Editing a nanobody against a Pseudomonas DUF1652 domain-containing protein

The target is a DUF1652 domain-containing protein from Pseudomonas: MFLSALELRNIIESSFLPKRCQCTLSPDLSMTVKVYSDRETDHLDLMVTGINAKQLNGCREINDLIAELRSDMQLRTMADAQPLHPDRKAL

The starting binder is a nanobody (VHH): EVQLLESGGGEVQPGGSLRLSCAASGFTFSDYLMSWYRQAPGKQREWVSTIDVKGTTHYAESVKGRFTISRDNAKNTLYLQMSSLRAEDTAVYYCARIDRTSRGRYRLNYIAVWGQGTLVTVKP

A model of the two together, with the target as the first chain:
Amino acid sequence: MFLSALELRNIIESSFLPKRCQCTLSPDLSMTVKVYSDRETDHLDLMVTGINAKQLNGCREINDLIAELRSDMQLRTMADAQPLHPDRKAL
Amino acid sequence: EVQLLESGGGEVQPGGSLRLSCAASGFTFSDYLMSWYRQAPGKQREWVSTIDVKGTTHYAESVKGRFTISRDNAKNTLYLQMSSLRAEDTAVYYCARIDRTSRGRYRLNYIAVWGQGTLVTVKP
């Protein structure tokens, strides 16, 4: 592995400043990224899990991930993630 | 068709416990990451807890140590054991199925499949 788990976490978490970002890495190298709202404790602007950290072994791969996470965050917040009715997507 | 039906909500006193259940049908339950969300009156819906297909659990900081998510794949049922309940836990609790993206990831800030919810009231 070319980067330590700590180094990878620091790079990703720093990429979302000033928003609080928590990056956690499981023993099987599956990664979870949470980006918290500026407005409320525990309100998440982004939460993505199942990221394969084995493939994050260079600057290009890490930058591509960060760009995708930023794009995902712009699409929806947790407040906007649910359609107004729980059964809407089950059409 | 895909359905999620929550149950087990009710009124409890502070410090009390409840167990929520979510009966799933219309899909292969064991293949999916499952989550609980809640929405308090006048607030945005927020993530509570997630359990993956391997049984690995994740919790919001506000509920760690008090809530336990679990699943029973033989019964197609998701559970949330809530203890040490507080007034701020009063909310409608929703069960959600989390789908994989095309890149194999799970976006928990976008949810396509939800139950109708079950109300939990913690009396002041």
């Amino acid at each position: 592995m070319f980067l330590s788990a700590l180094e990878l976490r620091n790079i990703i978490e720093s990429s979302f400043l000033p928003k609080r970002c928590q990056c956690t890495l499981s023993p099987d190298l599956s990664m979870t990224v949470k980006v918290y709202s500026d407005r409320e404790t525990d309100h998440l602007d982004l939460m993505v899990t199942g990221i394969n950290a084995k493939q994050l072994n260079g600057c290009r791969e890490i930058n591509d991930l960060i760009a995708e996470l930023r794009s995902d965050m712009q699409l929806r917040t947790m407040a906007d993630a649910q359609p107004l009715h729980p059964d809407r997507k089950a059409l | 068709e895909v359905q999620l039906l929550e149950s087990g909500g009710g009124e409890v006193q502070p410090g009390g416990s409840l167990r929520l259940s979510c009966a799933a049908s219309g899909f292969t339950f064991s293949d999916y990451l499952m989550s609980w969300y809640r929405q308090a009156p006048g607030k945005q819906r927020e993530w509570v807890s997630t359990i993956d297909v391997k049984g690995t659990t994740h919790y919001a900081e506000s509920v760690k140590g008090r809530f336990t998510i679990s699943r029973d794949n033989a019964k197609n049922t998701l559970y949330l054991q809530m203890s040490s309940l507080r007034a701020e836990d009063t909310a409608v609790y929703y069960c959600a199925r989390i789908d994989r993206t095309s890149r194999g990831r799970y976006r928990l800030n976008y949810i396509a499949v939800w139950g109708q919810g079950t109300l939990v009231t913690v009396k002041p």

The site includes a target strand running from D45 to I51, a helix bearing E68 and D72, and the loop from L75 to L84. The nanobody's third binding loop, CDR3, pairs its backbone with that strand, while its R103, R105 and R107 form salt bridges with the helix. CDR2 and the framework make further contacts. Residues are numbered sequentially along each chain, not by an antibody scheme.

Every structure and every effect on binding described here comes from a computer model's assessment of the interface, and none has been measured. Each mutant is made from, and compared with, the best design so far, called the parent sequence.

1. What does T57->I do in the binder's CDR2? It comes out ahead in the prediction and joins the parent sequence. Neither threonine nor the more hydrophobic isoleucine keeps a consistent contact with the target, and elsewhere binder W47 stops resting against target K34. The contacts do not explain the gain.

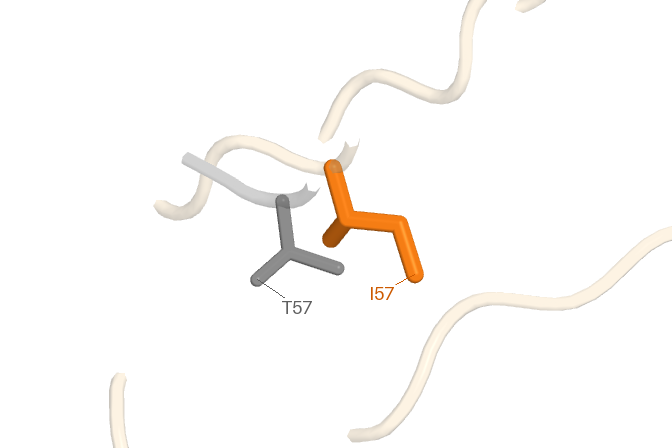
The T57->I edit, with the old side chain in gray and the new one in orange; target residues, blue in close-ups, are too distant to appear here. Each close-up shows one of several predicted models, with close polar atoms joined by dashes; only those that persist from model to model count as bonds in the text.

2. How does the binder fare with R105->Y in CDR3? The edit is computed to be favorable and is carried forward. Arginine lies against target I51 and forms a salt bridge with E68. Tyrosine gives up that charge pair but settles against target V48, G50, I51, E68 and L69, and hydrogen bonds to D72. Binder R103 also gains packing against target E68. The ring probably suits this partly hydrophobic surface between strand and helix, with its hydroxyl serving the acidic rim.

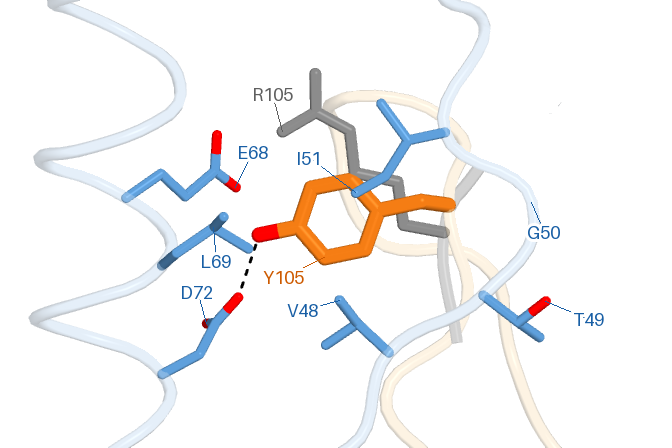
The R105->Y edit among target V48, T49, G50, I51, E68, L69 and D72.

3. What happens with Y106->L, at the next CDR3 position? This mutant comes out behind in the prediction, so tyrosine stays. Leucine preserves both the backbone hydrogen bond to target T49 and the packing against it, but the binder shifts its position. The contacts alone do not account for the loss, though a branched side chain may support the loop differently from a flat ring.

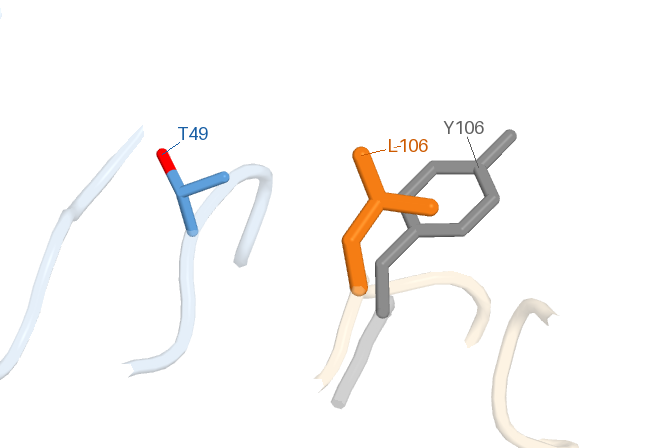
The Y106->L edit beside target T49.

4. What is the effect of Y105->K in CDR3? It is computed to be strongly unfavorable and is dropped. Tyrosine spans the target's strand and helix and hydrogen bonds to D72, whereas with lysine the model cannot place the binder reliably. Although target E68 and D72 are acidic, both lysine and arginine trail tyrosine here, which suggests that broad ring packing matters more than positive charge.

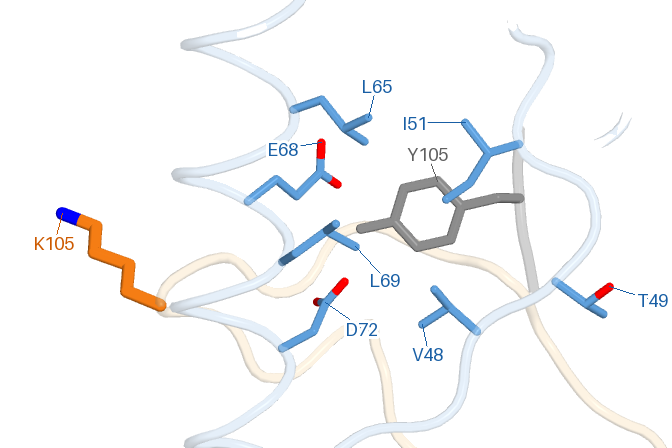
The Y105->K edit, overlaid on the parent's pose, with target V48, T49, I51, L65, E68, L69 and D72.

5. Does Y106->H in CDR3 make a difference? The prediction puts it about level with the parent sequence, which keeps its tyrosine. Histidine retains the backbone hydrogen bond to target T49 but loses the packing there. Since leucine keeps that packing and still falls behind, a flat aromatic side chain may count for more than the contact with T49 itself.

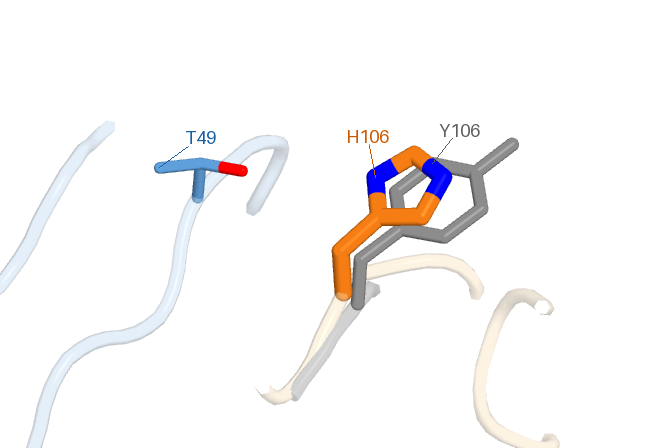
The Y106->H edit next to target T49.

6. And what of Y106->N at the same position? The mutant comes out far behind in the prediction and is set aside. It has no dependable modelled arrangement, so the fate of the parent's contacts with target T49 is unknown. Asparagine is polar like histidine, but it lacks a ring and is generally a poor strand former. It may fail to hold this stretch in the extended shape needed for backbone pairing.

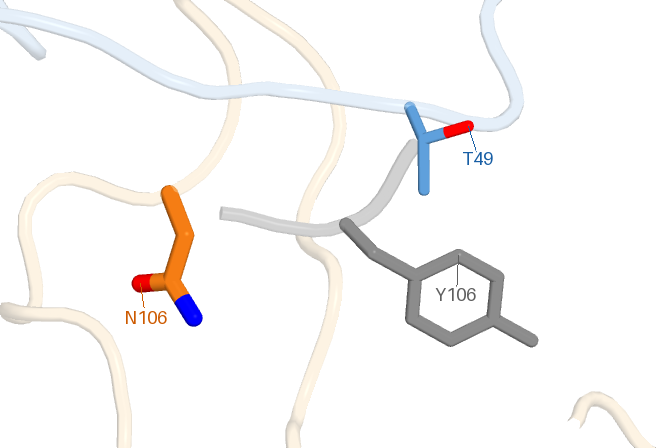
The Y106->N edit, superimposed on the parent's pose, with target T49.

7. How does S102->V in CDR3 compare? It is computed to be roughly neutral and is not kept. Serine only grazes target E68, and valine has no lasting contact with the target. Binder W114 picks up packing against target H85 without evident benefit. Position 102 seems too peripheral for a small hydrophobic side chain to find anything to bury.

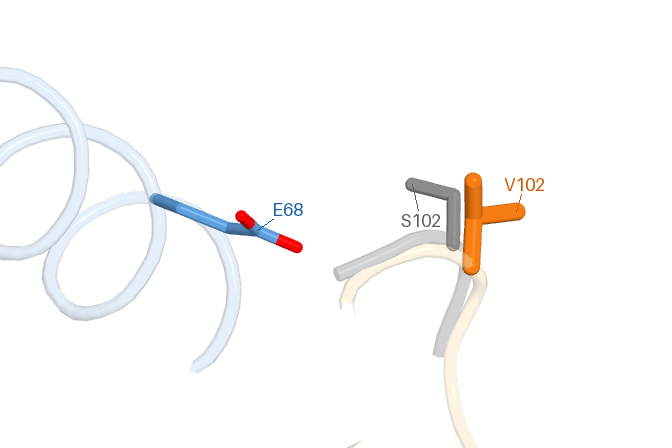
The S102->V edit near target E68.

8. What follows from L108->R in CDR3? The computed effect is strongly unfavorable, and leucine remains. In the parent sequence, L108 pairs its backbone with target M47 and also packs against that methionine. The arginine mutant yields no trustworthy placement. A long, charged side chain plausibly fits this hydrophobic contact poorly and disturbs the strand pairing with it.

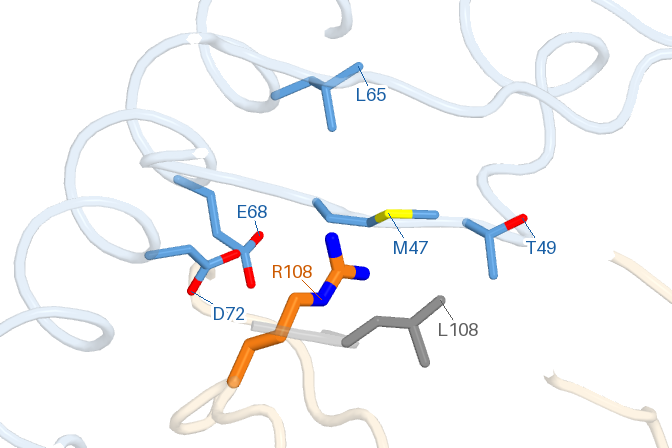
The L108->R edit, placed on the parent's pose, with target M47, T49, L65, E68 and D72.

9. Where does S102->N in CDR3 leave the design? It comes out neither ahead nor behind in the prediction, so serine stays. The faint contact with target E68 disappears, and asparagine finds no regular partner for its amide. With valine and asparagine both tolerated, this side chain appears to contribute little to the interface.

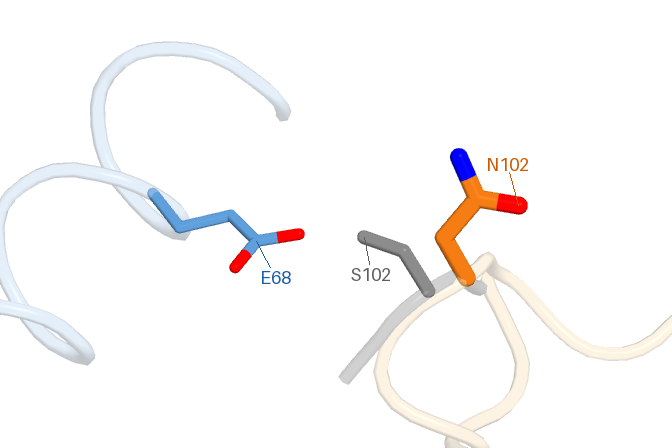
The S102->N edit with target E68.

10. What does the model make of G104->S in CDR3? This mutant falls far behind in the prediction and is discarded. Glycine merely brushes target G50, yet with serine the binder has no convincing position on the target. So slight a contact does not explain the loss. Glycine can adopt backbone angles that are difficult for other residues, and the loop may need them to present Y105 and Y106.

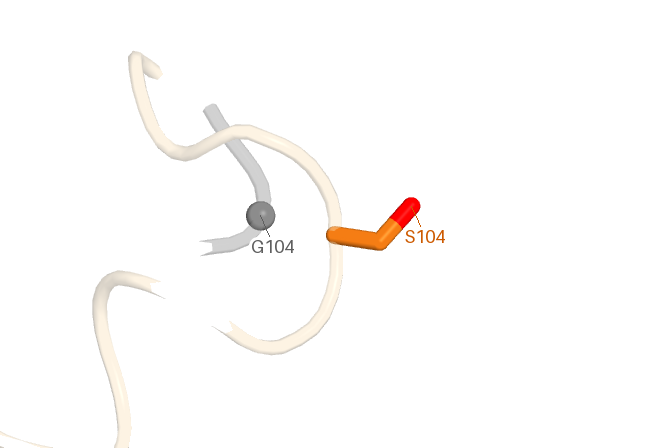
The G104->S edit, with no target residue near enough to be drawn.

11. How does H58->D in CDR2 turn out? It is computed to be favorable, and the mutant becomes the parent sequence. Histidine makes only glancing contact with target T32 and T49, while aspartate forms a salt bridge with target K34. The gain likely comes from giving that strand lysine an oppositely charged partner, adding an anchor outside CDR3.

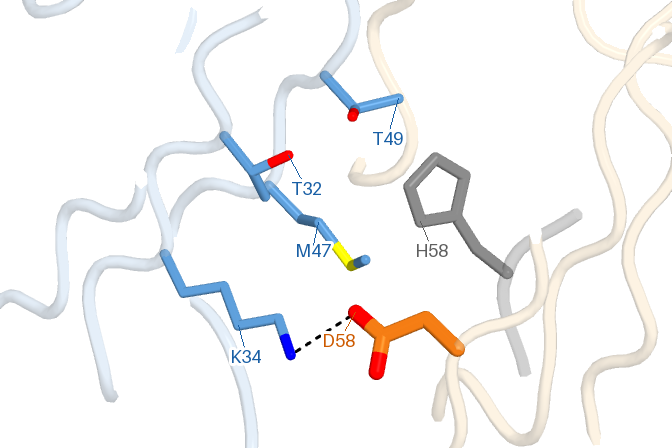
The H58->D edit with target T32, K34, M47 and T49.

12. Does Y110->S in CDR3 change the outcome? The prediction is essentially unchanged, and the edit is not adopted. Tyrosine rests against target L75, whereas the small serine just skims L75, R76 and A79. Meanwhile binder R103 gains packing with target L65, and binder L108 with target V48. Either these contacts compensate or the ring at 110 adds little to begin with.

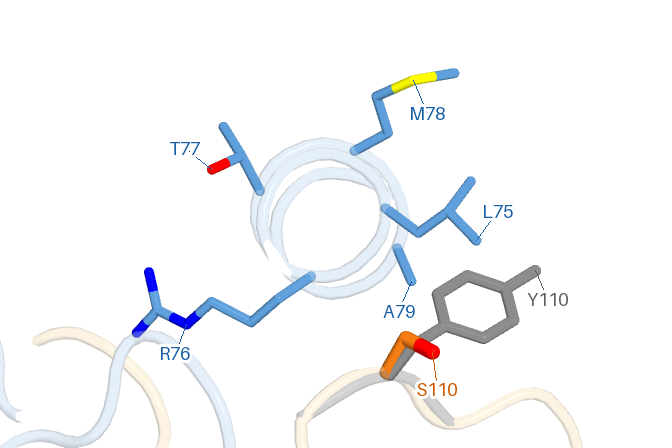
The Y110->S edit beside target L75, R76, T77, M78 and A79.

13. What comes of R103->K in CDR3? The two designs are computed to be about even, so arginine is retained. Lysine still lies against target E68, but the salt bridge is lost and the binder sits somewhat differently. That charge pair therefore seems to add little to predicted binding.

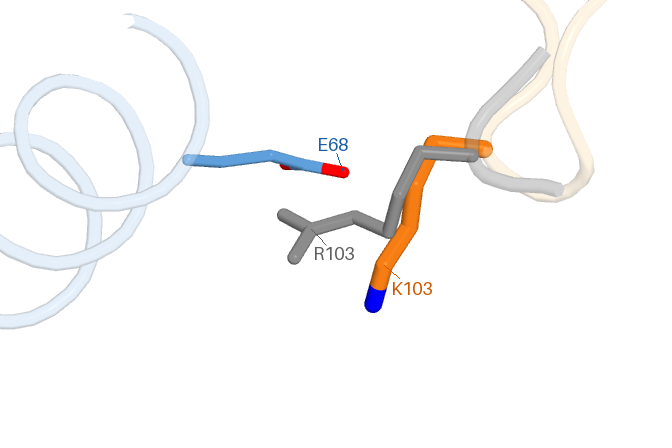
The R103->K edit alongside target E68.

14. What about I111->L, late in CDR3? It makes no appreciable difference in the prediction and is left out. Isoleucine has a marginal contact with target M78, and leucine an equally marginal one with target L84. The two side chains match in size and hydrophobicity, and neither engages the target closely, which probably makes them interchangeable.

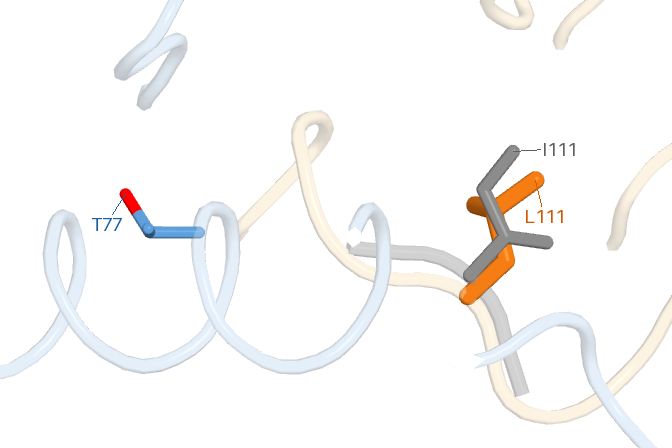
The I111->L edit near target T77.

15. How does Y106->L in CDR3 fare now that the parent sequence carries D58? It again comes out behind in the prediction, and tyrosine is kept. The backbone hydrogen bond and packing with target T49 both survive, this time without a notable shift of the binder. The repeated loss points to a preference for a ring at 106, although the contacts do not reveal why.

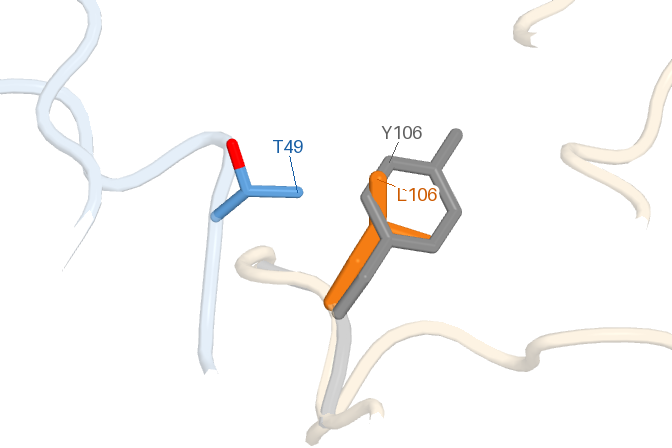
The Y106->L edit in the binder carrying D58, with target T49.

16. What is the result of N109->D in CDR3? It is computed to be highly unfavorable and is not carried forward. Asparagine hydrogen bonds to the backbone of target D45, M47 and D72 and packs against D45 and L46. Of those bonds, aspartate keeps only the one to M47. It packs against target L46, M47 and R76, and gains a salt bridge and a backbone hydrogen bond with R76. The binder also moves, and its R107 trades the salt bridge with target D72 for a hydrogen bond to that residue's backbone. Aspartate's side chain cannot donate hydrogen bonds to backbone carbonyls as an amide can, and the new charge pair apparently does not make up for that.

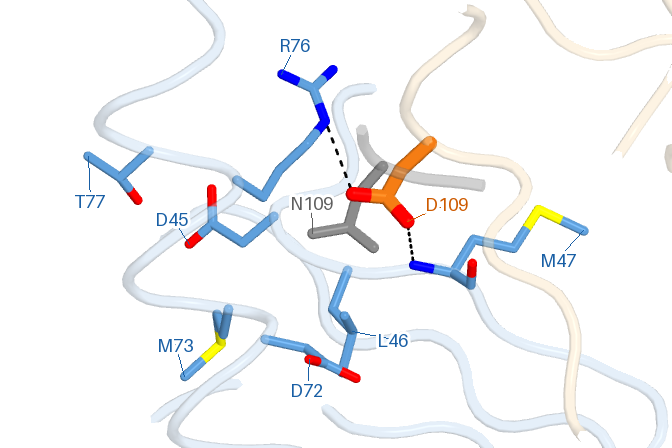
The N109->D edit among target D45, L46, M47, D72, M73, R76 and T77.

17. How does the design respond to R103->A in CDR3? It comes out about level in the prediction, leaving the parent sequence as it is. Arginine's packing and salt bridge with target E68 give way to a faint touch from alanine. The binder shifts, and its W114 gains contact with target H85. Together with the lysine mutant, this suggests that position 103 needs neither length nor charge.

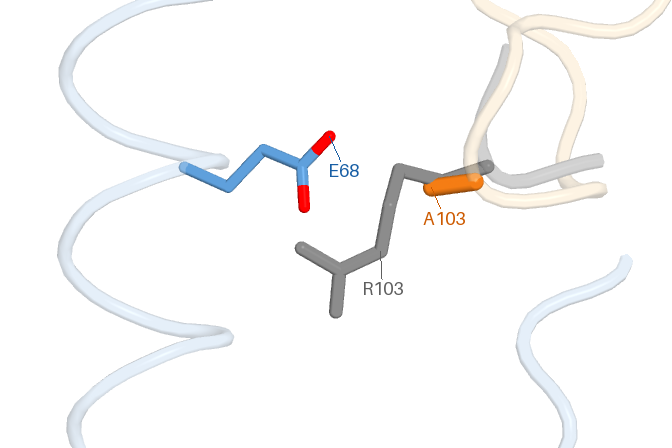
The R103->A edit close to target E68.

The best design overall carries T57->I, R105->Y and H58->D. It comes out far ahead of the starting nanobody in the prediction, and its interface is modelled with moderate confidence.

Its sequence is: EVQLLESGGGEVQPGGSLRLSCAASGFTFSDYLMSWYRQAPGKQREWVSTIDVKGTIDYAESVKGRFTISRDNAKNTLYLQMSSLRAEDTAVYYCARIDRTSRGYYRLNYIAVWGQGTLVTVKP

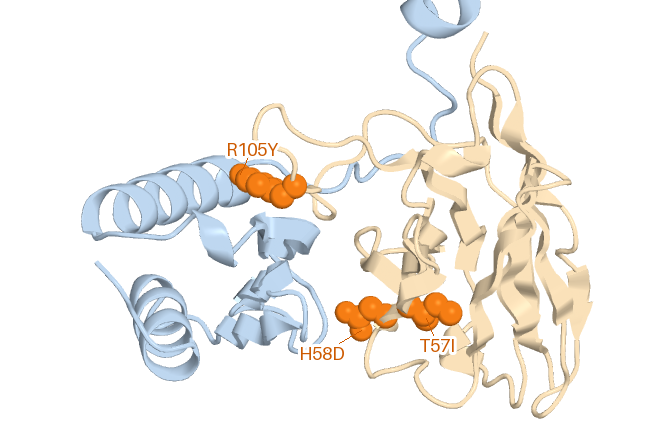
The whole final complex, with the target in pale blue, the binder in pale orange and the side chains that differ from the start as orange spheres.

What, then, does this target want from a binder? The predictions favor a CDR3 that pairs with the target's strand, binder 106 with T49 and binder 108 with M47. They favor an aromatic side chain at 106, either tyrosine or histidine, leucine over arginine at 108, and asparagine at 109 to hydrogen bond with the target's backbone. At 105 they prefer a tyrosine that packs between strand and helix and reaches target D72, preceded by glycine at 104. In CDR2 they favor aspartate at 58, opposite target K34, and isoleucine at 57 for reasons the contacts leave open. The modelled salt bridges from binder K54 to target D28 and from binder R107 to target D72 are untested by any edit, as is the framework packing.

Binder positions 102, 103, 110 and 111 accept the substitutions tried with no clear computed gain or loss. The predictions argue against positive charge at 105 or 108, leucine or asparagine at 106, serine at 104 and aspartate at 109. On this surface, they favor a new charge pair where it replaces a glancing contact, but not where it costs hydrogen bonds to the target's backbone.